The target was a pentatricopeptide repeat-containing protein from Mesangiospermae.

Target sequence: MVKKAGKEEHHLWKKRDSAGSGQKALNLVRIVSGLPNEKEAVYGALDKWTAWEAEFPLIATSKALRILGKRKHWIRVIQVAKWMLSKGQGMTMGTFDILLLAFDMDRRVEEAESLWNMILHTHTRSISKRLFSRMISLYCHHDLPDKIIEVFADMEELGVKPDEDTVRKVAHAFQKLGEEEKQKLVLKKYLTRWKYIHLKGERVRVKRDPWDE

Starting nanobody binder, numbered sequentially along the chain: QVQLVESGGGSVQAGGSLRLSCAASGSRSKIQIGGWFRQAPGKEREGVAALHSFLDVTYYANSVKGRFTVSLDNAKNTVYLQMNSLKPEDTALYYCAANFQVGFDPNPFKAMAYWGQGTQVTVSA

Predicted structure:
């Protein structure tokens, strides 16, 4: 199914895998933007687009996802990314991140959850902090505080240190669930030395009162 | 304990139709890959039809393309096989297979973890 690089292998060819990838990416974006929102139409056009390539154009396709994401064409991000995955390609944290964002923005929470579970199954020990933050943000956006707690539990078990934004979302989730003691504990565990204040509409980090011992 | 329970097998004349069902019980997770295999006497078990729920792709053995349709009802956590235009060579013991935790392998026939006990389909000339 997927074209293999070995068919046209040459030293110069390998060094130029990214050659013309920007133009190929723009061409892909143009093609999918003009198609009906139907799987057969999109997959058929993308299969045709790749039919003559010696190897799967991963760099061009990844650039196309980034362009579609910047243009907020979430349905097209989902279509292209799912197509990449169906070809055994794009199993990277970067592709997963933009696909989860697209599901978030297109309100496809159940599909985001399915993808997350597949990532957990396949990449358990290599899940980036960014993907954990992405998933917690998604559940926060869709007001699912119990799911935030579940993802955070996995994050802690795997030893992935949360950033401050993530900690505050988790603390807010505990508050929404009426778990005030757990809210205080998570803030204490991760945020004991700093707090934010708002100064002229800008968030500024200031040192916490040193008497708290 | 996860169990896959097949139903819908039986005897039918050539040209007829049957619909197989496979309900998953004992799992709180939804089926992510589901499908059907068959084994005729003296032959090896072969993949018949399968789907990858997330990628929304279906796979069919060449011998059944256009005649069989695999589908999934997420609400009932049940996999179906609609078998139309049945032929005597379709006679076999049909097994449901599924997995609830899968990666990104696009070939669902290789990713099955749970198996049913099988239901007999017999097609007479």
């Amino acid at each position: 199914m997927v074209k293999k690089a070995g068919k046209e292998e040459h030293h110069l060819w390998k060094k130029r895998d990214s050659a013309g990838s920007g133009q190929k990416a723009l061409n892909l974006v143009r093609i999918v933007s003009g198609l009906p929102n139907e799987k057969e139409a999109v997959y058929g056009a993308l299969d045709k687009w790749t039919a003559w390539e010696a190897e799967f154009p991963l760099i061009a396709t990844s650039k196309a996802l980034r362009i579609l994401g910047k243009r907020k064409h979430w349905i097209r991000v989902i279509q292209v990314a799912k197509w990449m995955l169906s070809k055994g390609q794009g199993m990277t944290m970067g592709t997963f991140d933009i696909l989860l964002l697209a599901f978030d923005m297109d309100r496809r929470v159940e599909e985001a959850e399915s993808l997350w579970n597949m990532i957990l199954h396949t990449h358990t020990r290599s899940i980036s902090k960014r993907l954990f933050s992405r998933m917690i943000s998604l559940y926060c956006h869709h007001d699912l505080p119990d799911k935030i707690i579940e993802v955070f539990a996995d994050m802690e078990e795997l030893g992935v240190k949360p950033d401050e934004d993530t900690v505050r979302k988790v603390a807010h989730a505990f508050q929404k669930l009426g778990e005030e003691e757990k809210q205080k504990l998570v803030l204490k565990k991760y945020l004991t030395r700093w707090k934010y204040i708002h100064l002229k509409g800008e968030r500024v980090r200031v040192k916490r009162d040193p008497w708290d011992e | 304990q996860v169990q896959l329970v097949e139903s819908g097998g039986g005897s039918v004349q050539a040209g007829g139709s049957l619909r197989l069902s496979c309900a998953a019980s004992g799992s709180r997770s939804k089926i992510q890959i589901g499908g059907w295999f068959r084994q005729a006497p003296g032959k090896e078990r072969e993949g018949v039809a399968a789907l990858h729920s997330f990628l929304d792709v279906t796979y069919y053995a060449n011998s059944v393309k256009g005649r069989f349709t695999v589908s999934l009802d997420n609400a009932k956590n049940t996999v179906y096989l609609q078998m139309n235009s049945l032929k005597p060579e379709d006679t076999a013991l049909y097994y449901c297979a599924a997995n609830f935790q899968v990666g990104f392998d696009p070939n669902p026939f290789k990713a099955m973890a749970y198996w049913g006990q099988g239901t007999q389909v017999t097609v007479s000339a």

All structures and binding effects were predictions drawn from computer-modelled interfaces, and none was measured.

## Step 1: Positions 54 and 104

For the binder variant with phenylalanine 54 to isoleucine and phenylalanine 104 to methionine, the predicted strength of binding shrank sharply. In the parent, here the starting design, Phe54 of the CDR2 loop lay against target Lys82, Phe103, Leu115 and Met118. Phe104 of CDR3 covered a hydrophobic patch of target Leu85, Met91, Phe96, Leu115, Met118 and Ile119. The variant could not be placed reliably, suggesting that at least one ring mattered.

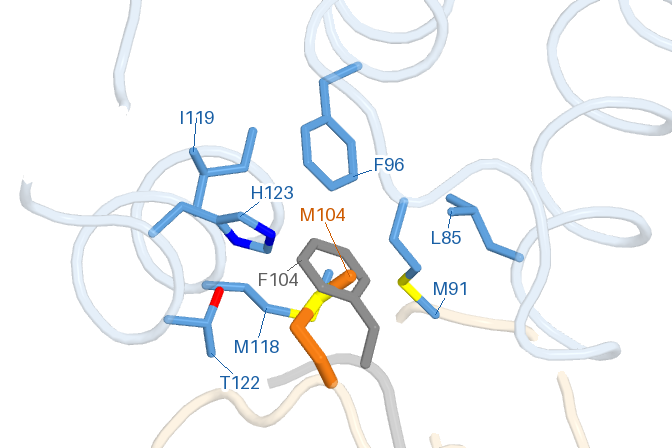
Phenylalanine 104 to methionine near target Leu85, Met91 and Phe96, with the old side chain gray, the new one orange and target residues blue. Throughout, dashed lines are the polar contacts of just the one model drawn; the text goes by what most predictions agree on, which may be fewer bonds.

## Step 2: Positions 32 and 54

Where glutamine 32 to arginine and phenylalanine 54 to isoleucine were made, the binder's predicted affinity slipped. Arg32 in CDR1 hydrogen-bonded to target Ser114. Binder Ile54, however, reached only target Ser114 and Met118, giving up the backbone hydrogen bond to Lys82 and the packing against Lys82, Phe103 and Leu115. A short, branched side chain probably could not fill the ring's space.

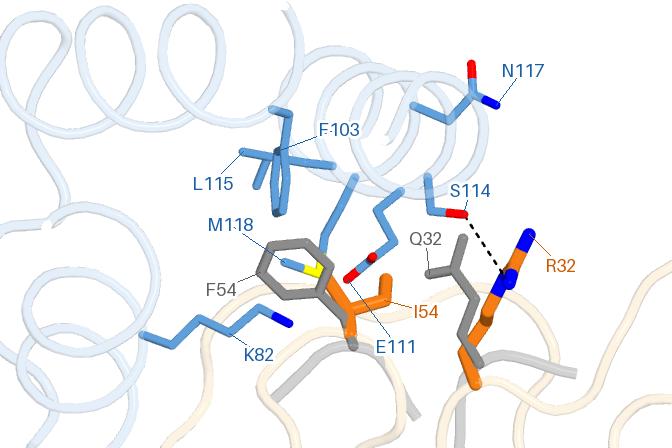
Phenylalanine 54 to isoleucine and glutamine 32 to arginine, with target Lys82, Phe103 and Ser114.

## Step 3: Positions 54, 56 and 103

The modelled complex with the binder bearing phenylalanine 54 to isoleucine, aspartate 56 to tryptophan and glycine 103 to methionine was likely far looser than with the parent. Asp56 in CDR2 had formed a salt bridge with target Lys39, which neutral tryptophan could not reproduce. That may have compounded the loss of the binder's Phe54 ring, but no dependable arrangement emerged to show it.

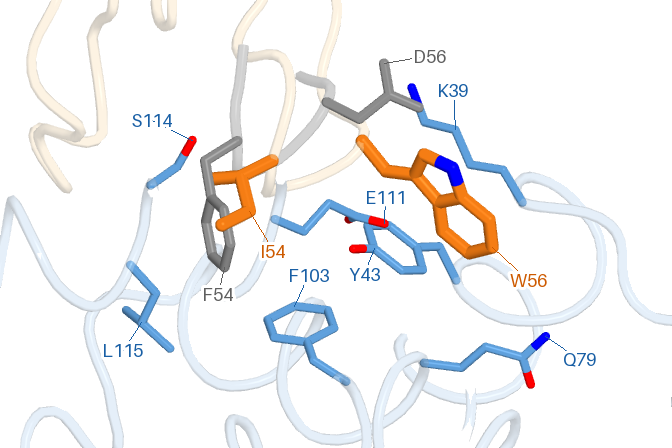
Phenylalanine 54 to isoleucine and aspartate 56 to tryptophan, with target Lys39, Tyr43 and Phe103.

## Step 4: Positions 54 and 104

With phenylalanine 54 to lysine and phenylalanine 104 to isoleucine, the computed association seemed to deteriorate severely. Both binder rings had rested on target Leu85 or Leu115 and neighbouring nonpolar residues, and the variant found no convincing placement. Burying lysine's charge there would be costly, and isoleucine offers less surface than phenylalanine, so either could have contributed.

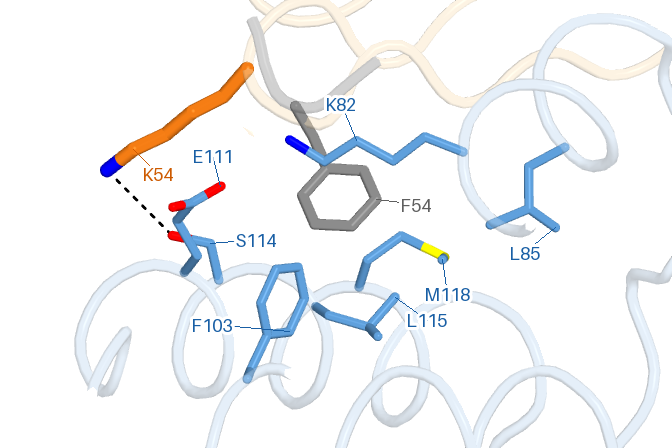
Phenylalanine 54 to lysine near target Lys82, Phe103 and Leu115.

## Step 5: Positions 32, 54 and 55

Glutamine 32 to glutamate, phenylalanine 54 to tyrosine and leucine 55 to isoleucine, when placed in the parent, seemed strongly unfavorable to predicted binding. Binder Leu55 had touched target Leu85, while the variant's contacts were too uncertain to read. Tyrosine kept a ring but added a hydroxyl, perhaps unwelcome near target Phe103 and Leu115, although the other mutations could equally have been responsible.

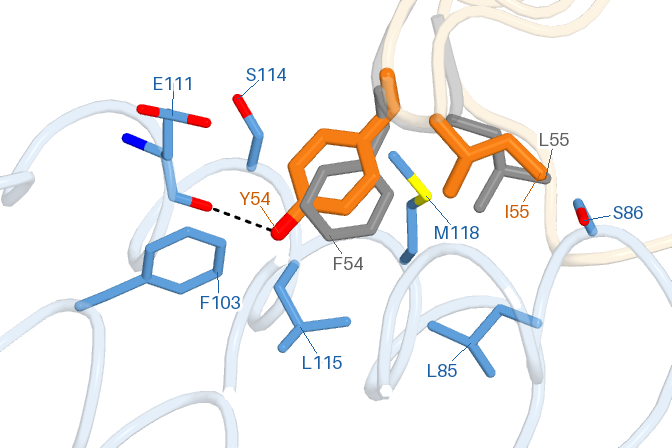
Phenylalanine 54 to tyrosine and leucine 55 to isoleucine, with target Leu85, Phe103 and Leu115.

## Step 6: Positions 101 and 106

For the variant with glutamine 101 to leucine and proline 106 to leucine, the predicted strength of binding grew. In CDR3, Gln101 had only grazed target His121, whereas Leu101 packed against Asn117, Met118 and His121. Binder Leu106 settled against target Lys87 and Gly88, where proline had hardly made contact, and binder Gln32 gained a hydrogen bond to target Ser114. The leucines plausibly extended the buried surface, and this variant became the parent.

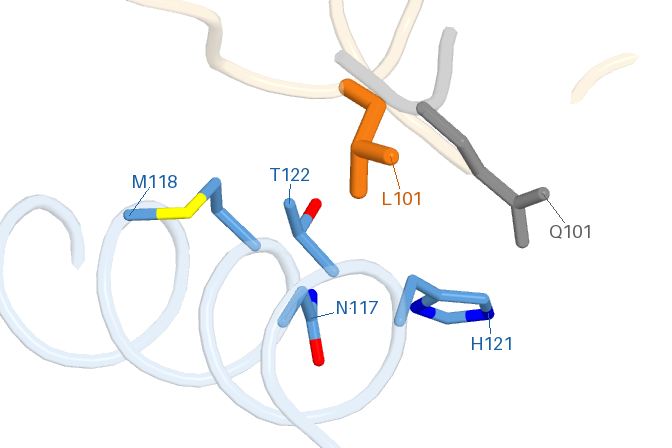
Glutamine 101 to leucine near target Asn117, Met118 and His121.

## Step 7: Positions 54 and 106

Where phenylalanine 54 to tryptophan and leucine 106 to methionine were made, predicted affinity was roughly preserved. Binder Trp54 kept phenylalanine's contacts, reached target Leu99 and hydrogen-bonded to the backbone of target Glu111. Binder Met106 shifted to target Tyr43 and Ser86, while binder Leu55 lost its packing against target Lys82 and Ser86. The site apparently accepted a larger ring, but with no net gain the parent was retained.

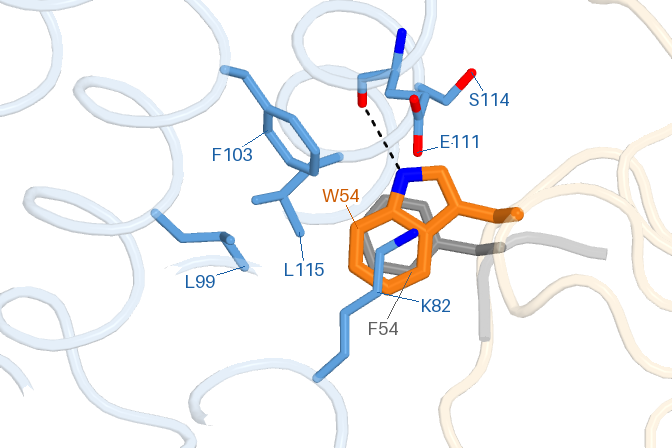
Phenylalanine 54 to tryptophan near target Leu99, Phe103 and Glu111.

## Step 8: Positions 54 and 102

With the binder bearing phenylalanine 54 to asparagine and valine 102 to leucine, the complex was predicted to be much looser than the parent's. Val102 in CDR3 had rested on target Ser114 and Met118. No reliable geometry was obtained, but small, polar asparagine was probably a poor substitute for the ring beside target Phe103 and Leu115.

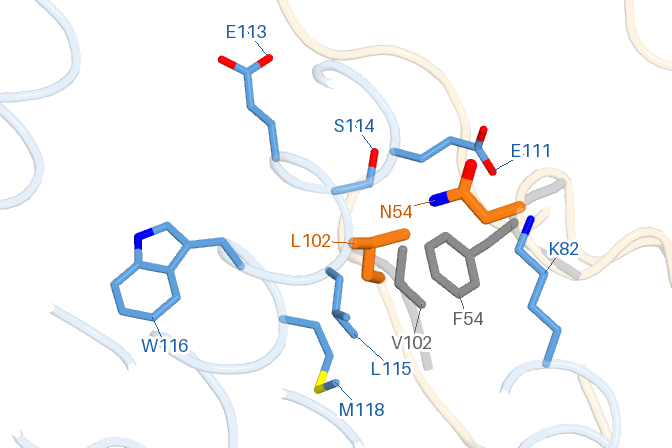
Phenylalanine 54 to asparagine and valine 102 to leucine, overlaid on the parent's pose, with target Lys82, Leu115 and Met118.

## Step 9: Positions 55, 101 and 106

With leucine 55 to asparagine, leucine 101 to arginine and leucine 106 to glutamate, the modelled association seemed to deteriorate greatly. These binder leucines had lain, respectively, against target Lys82 and Ser86, the helix bearing Met118, and the Lys87 and Gly88 turn. The variant had no trustworthy placement despite retaining Phe54 and Phe104, suggesting that the rings needed nonpolar support around them.

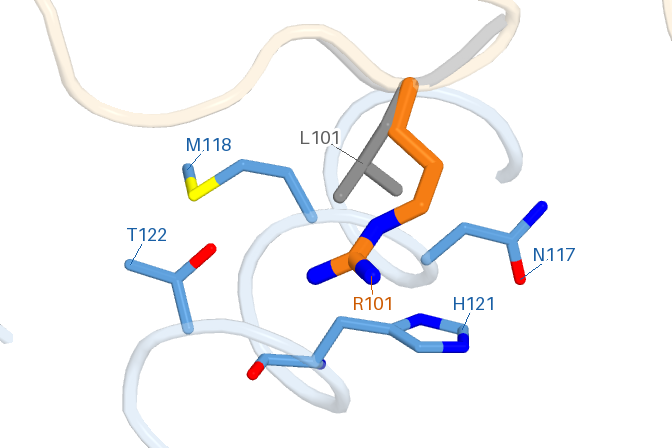
Leucine 101 to arginine, overlaid on the parent's pose, near target Asn117, Met118 and His121.

## Step 10: Positions 103 and 108

Glycine 103 to arginine and proline 108 to isoleucine, when placed in the parent, seemed favorable to predicted binding. Neither CDR3 position touched the target consistently before or after, so contacts did not explain the gain. Glycine is unusually flexible and proline unusually constrained, and replacing them may have altered the loop's preferred shape. Both mutations were carried forward.

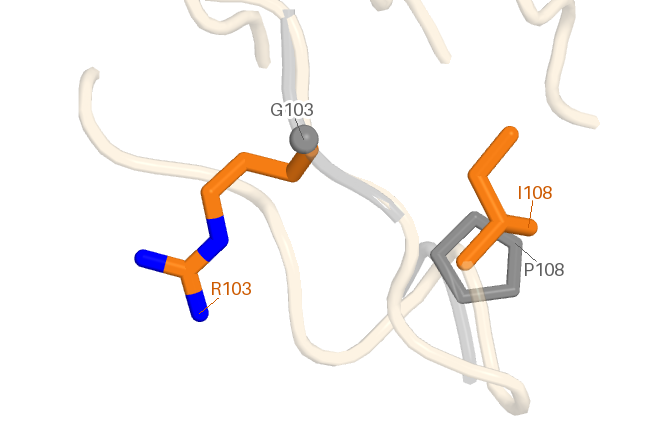
Glycine 103 to arginine and proline 108 to isoleucine, with no target residue near enough to draw.

## Step 11: Positions 55, 104 and 106

For the variant with leucine 55 to alanine, phenylalanine 104 to methionine and leucine 106 to glutamine, computed binding strength shrank steeply. Binder Met104 still met target Leu85 and Met91 but, unlike the ring, missed Leu115 and Met118. Binder Ala55 traded packing for a backbone hydrogen bond to target Tyr43, and binder Gln106 let go of target Lys87. Thinner packing across these sites was the likely cause.

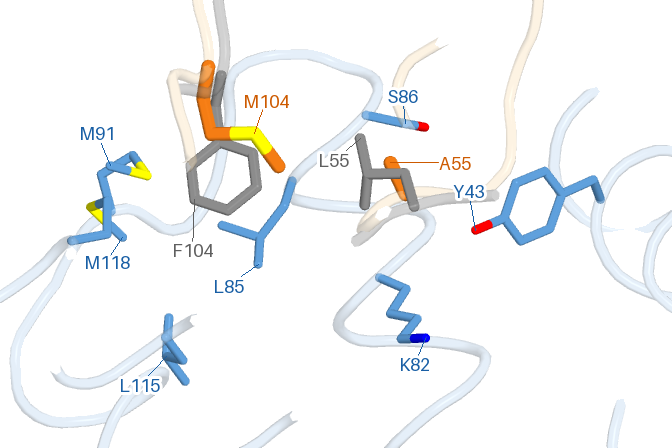
Phenylalanine 104 to methionine and leucine 55 to alanine, with target Tyr43, Leu85 and Met91.

## Step 12: Positions 101 and 108

Where leucine 101 to glutamine and isoleucine 108 to proline restored the starting residues, predicted affinity slipped. Binder Gln101 merely brushed target His121, where leucine had packed against Asn117 and His121, and binder Leu106 lost target Lys87. New contacts from CDR2 did not compensate. This fitted a useful role for binder Leu101, though the returning proline may also have mattered.

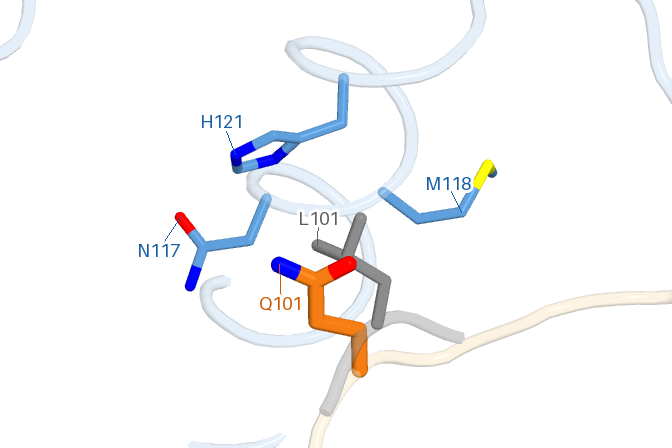
Leucine 101 to glutamine near target Asn117, Met118 and His121.

## Step 13: Positions 32, 55 and 106

The modelled complex with the binder bearing glutamine 32 to tyrosine, leucine 55 to tyrosine and leucine 106 to isoleucine was likely looser than with the parent. Binder Tyr32 touched target Ser114 without glutamine's hydrogen bond, and binder Ile106 no longer held target Lys87. These losses may have outweighed gains in CDR2, where Tyr55 added packing against target Leu85 and a backbone hydrogen bond to Tyr43.

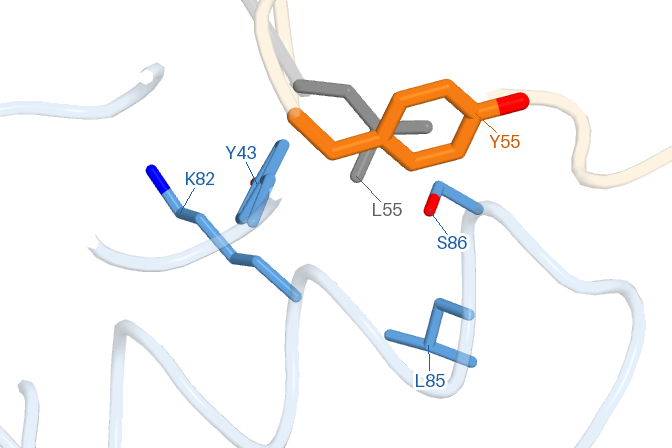
Leucine 55 to tyrosine near target Tyr43, Lys82, Leu85 and Ser86.

## Step 14: Positions 54, 101 and 106

With phenylalanine 54 to valine, leucine 101 to phenylalanine and leucine 106 to isoleucine, the predicted association deteriorated sharply. The variant could not be positioned with confidence. Valine was probably too short to span target Lys82, Phe103, Glu111 and Leu115 as the ring had, but its effect could not be separated from those of the CDR3 mutations.

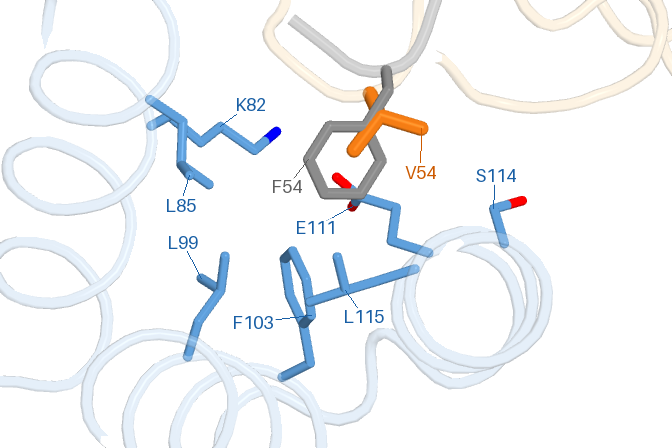
Phenylalanine 54 to valine near target Lys82, Phe103 and Leu115.

## Step 15: Positions 54 and 102

Phenylalanine 54 to methionine and valine 102 to isoleucine, when placed in the parent, seemed unfavorable to computed binding. Binder Met54 kept the backbone hydrogen bond to target Lys82 but none of the ring's packing. Binder Ile102 reached target Leu115, while binder Phe104 lost it. Hydrophobicity alone appeared insufficient at position 54, where a flat, rigid shape probably also counted.

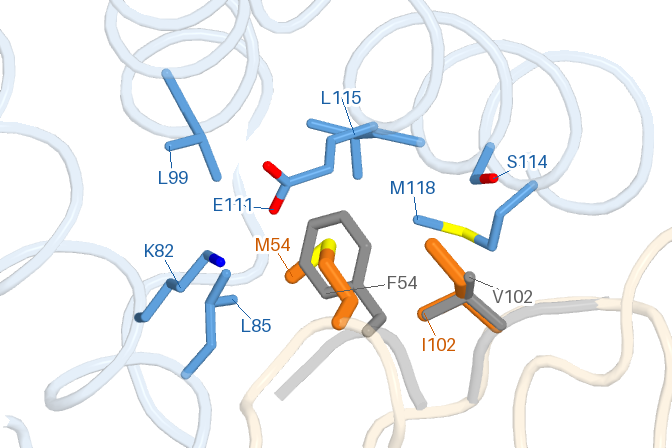
Phenylalanine 54 to methionine and valine 102 to isoleucine, with target Lys82, Leu115 and Met118.

## Step 16: Positions 32, 55 and 57

For the variant with glutamine 32 to histidine, leucine 55 to valine and valine 57 to aspartate, the expected strength of binding shrank. Binder His32 and Val55 preserved their predecessors' contacts, and Asp57 in CDR2 added a salt bridge to target Lys39. The cost may have arisen in CDR3, where Phe104 lost target Leu115 and Leu106 lost target Lys87. Salt bridges can also yield little, since both charges must shed water.

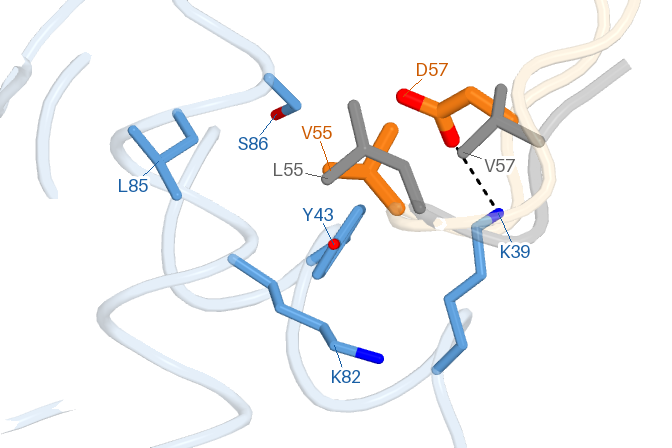
Leucine 55 to valine and valine 57 to aspartate, with target Lys39, Tyr43 and Lys82.

## Step 17: Positions 56 and 101

Where aspartate 56 to glycine and leucine 101 to threonine were made, the binder's modelled affinity slipped. Binder Gly56 lost the backbone hydrogen bond to target Lys39 and offered no charge to complement it. Binder Thr101 met target Met118 instead of Asn117 and His121. Either change could have outweighed the new contacts between CDR2 and target Tyr43 and Leu85.

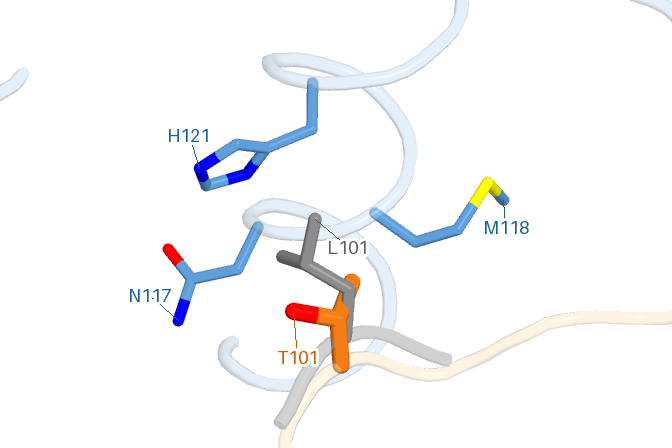
Leucine 101 to threonine near target Asn117, Met118 and His121.

## Step 18: Positions 30, 52 and 57

With the binder bearing lysine 30 to arginine, histidine 52 to asparagine and valine 57 to isoleucine, the complex was predicted to be tighter than the parent's. Positions 30 in CDR1 and 52 in CDR2 made no lasting contact before or after, and binder Ile57 only skimmed target Lys39 and Ser86. Binder Phe104 exchanged target Leu115 for Phe96, hinting at a subtle reseating, though contacts gave no clear explanation. All three mutations were kept.

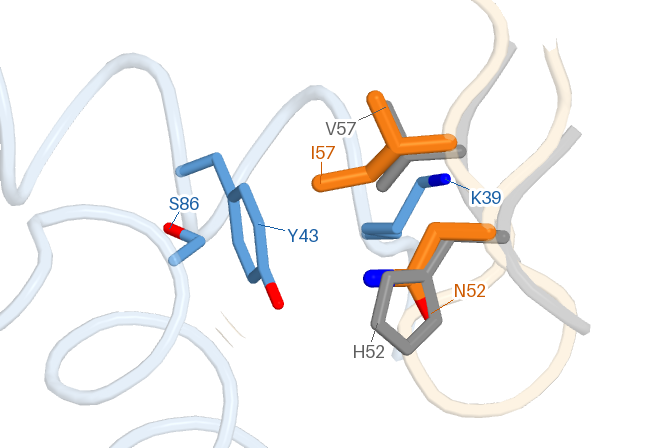
Valine 57 to isoleucine and histidine 52 to asparagine, with target Lys39, Tyr43 and Ser86.

## The resulting design

The best design combined the mutations of steps 6, 10 and 18. Its interface was modelled with confidence, and it was predicted to bind far better than the starting nanobody.

Final sequence: QVQLVESGGGSVQAGGSLRLSCAASGSRSRIQIGGWFRQAPGKEREGVAALNSFLDITYYANSVKGRFTVSLDNAKNTVYLQMNSLKPEDTALYYCAANFLVRFDLNIFKAMAYWGQGTQVTVSA

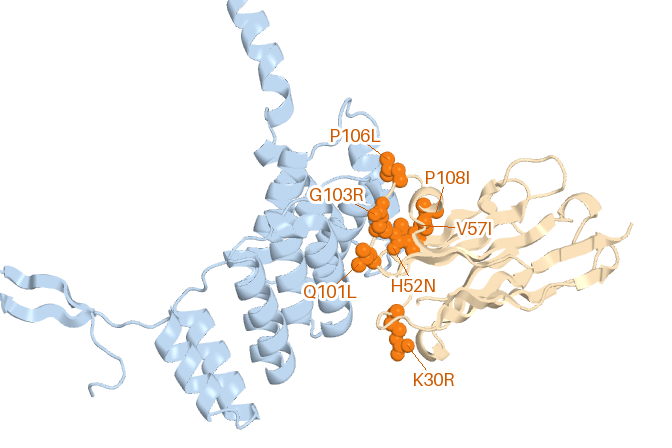
The whole final complex, with the target pale blue, the binder pale orange and side chains that differ from the start as orange spheres.

The predictions favored a binder built around two aromatic anchors. Phe54 sat against target Lys82, Leu99, Phe103 and Leu115, and Phe104 against target Leu85, Met91, Phe96 and Met118. Tryptophan appeared acceptable at position 54, but every other replacement of either ring, including tyrosine at 54, belonged to a variant with weaker predicted binding. Because mutations always came in groups, these individual preferences remained inferences.

Around the anchors, the predictions favored aliphatic binder side chains: Leu55 against target Lys82 and Ser86, Leu101 against Asn117 and His121, Val102 against Ser114 and Met118, and Leu106 against Lys87. Polar binder residues suited specific partners, with Gln32 hydrogen-bonding to target Ser114 and acidic Asp56 pairing with target Lys39. Loop positions with little or no direct contact also offered gains.

The changes to avoid, on these predictions, were replacing an anchor with an aliphatic or polar residue, making the flanking leucines small or polar, and giving up established packing in exchange for a new hydrogen bond or salt bridge with target Tyr43 or Lys39.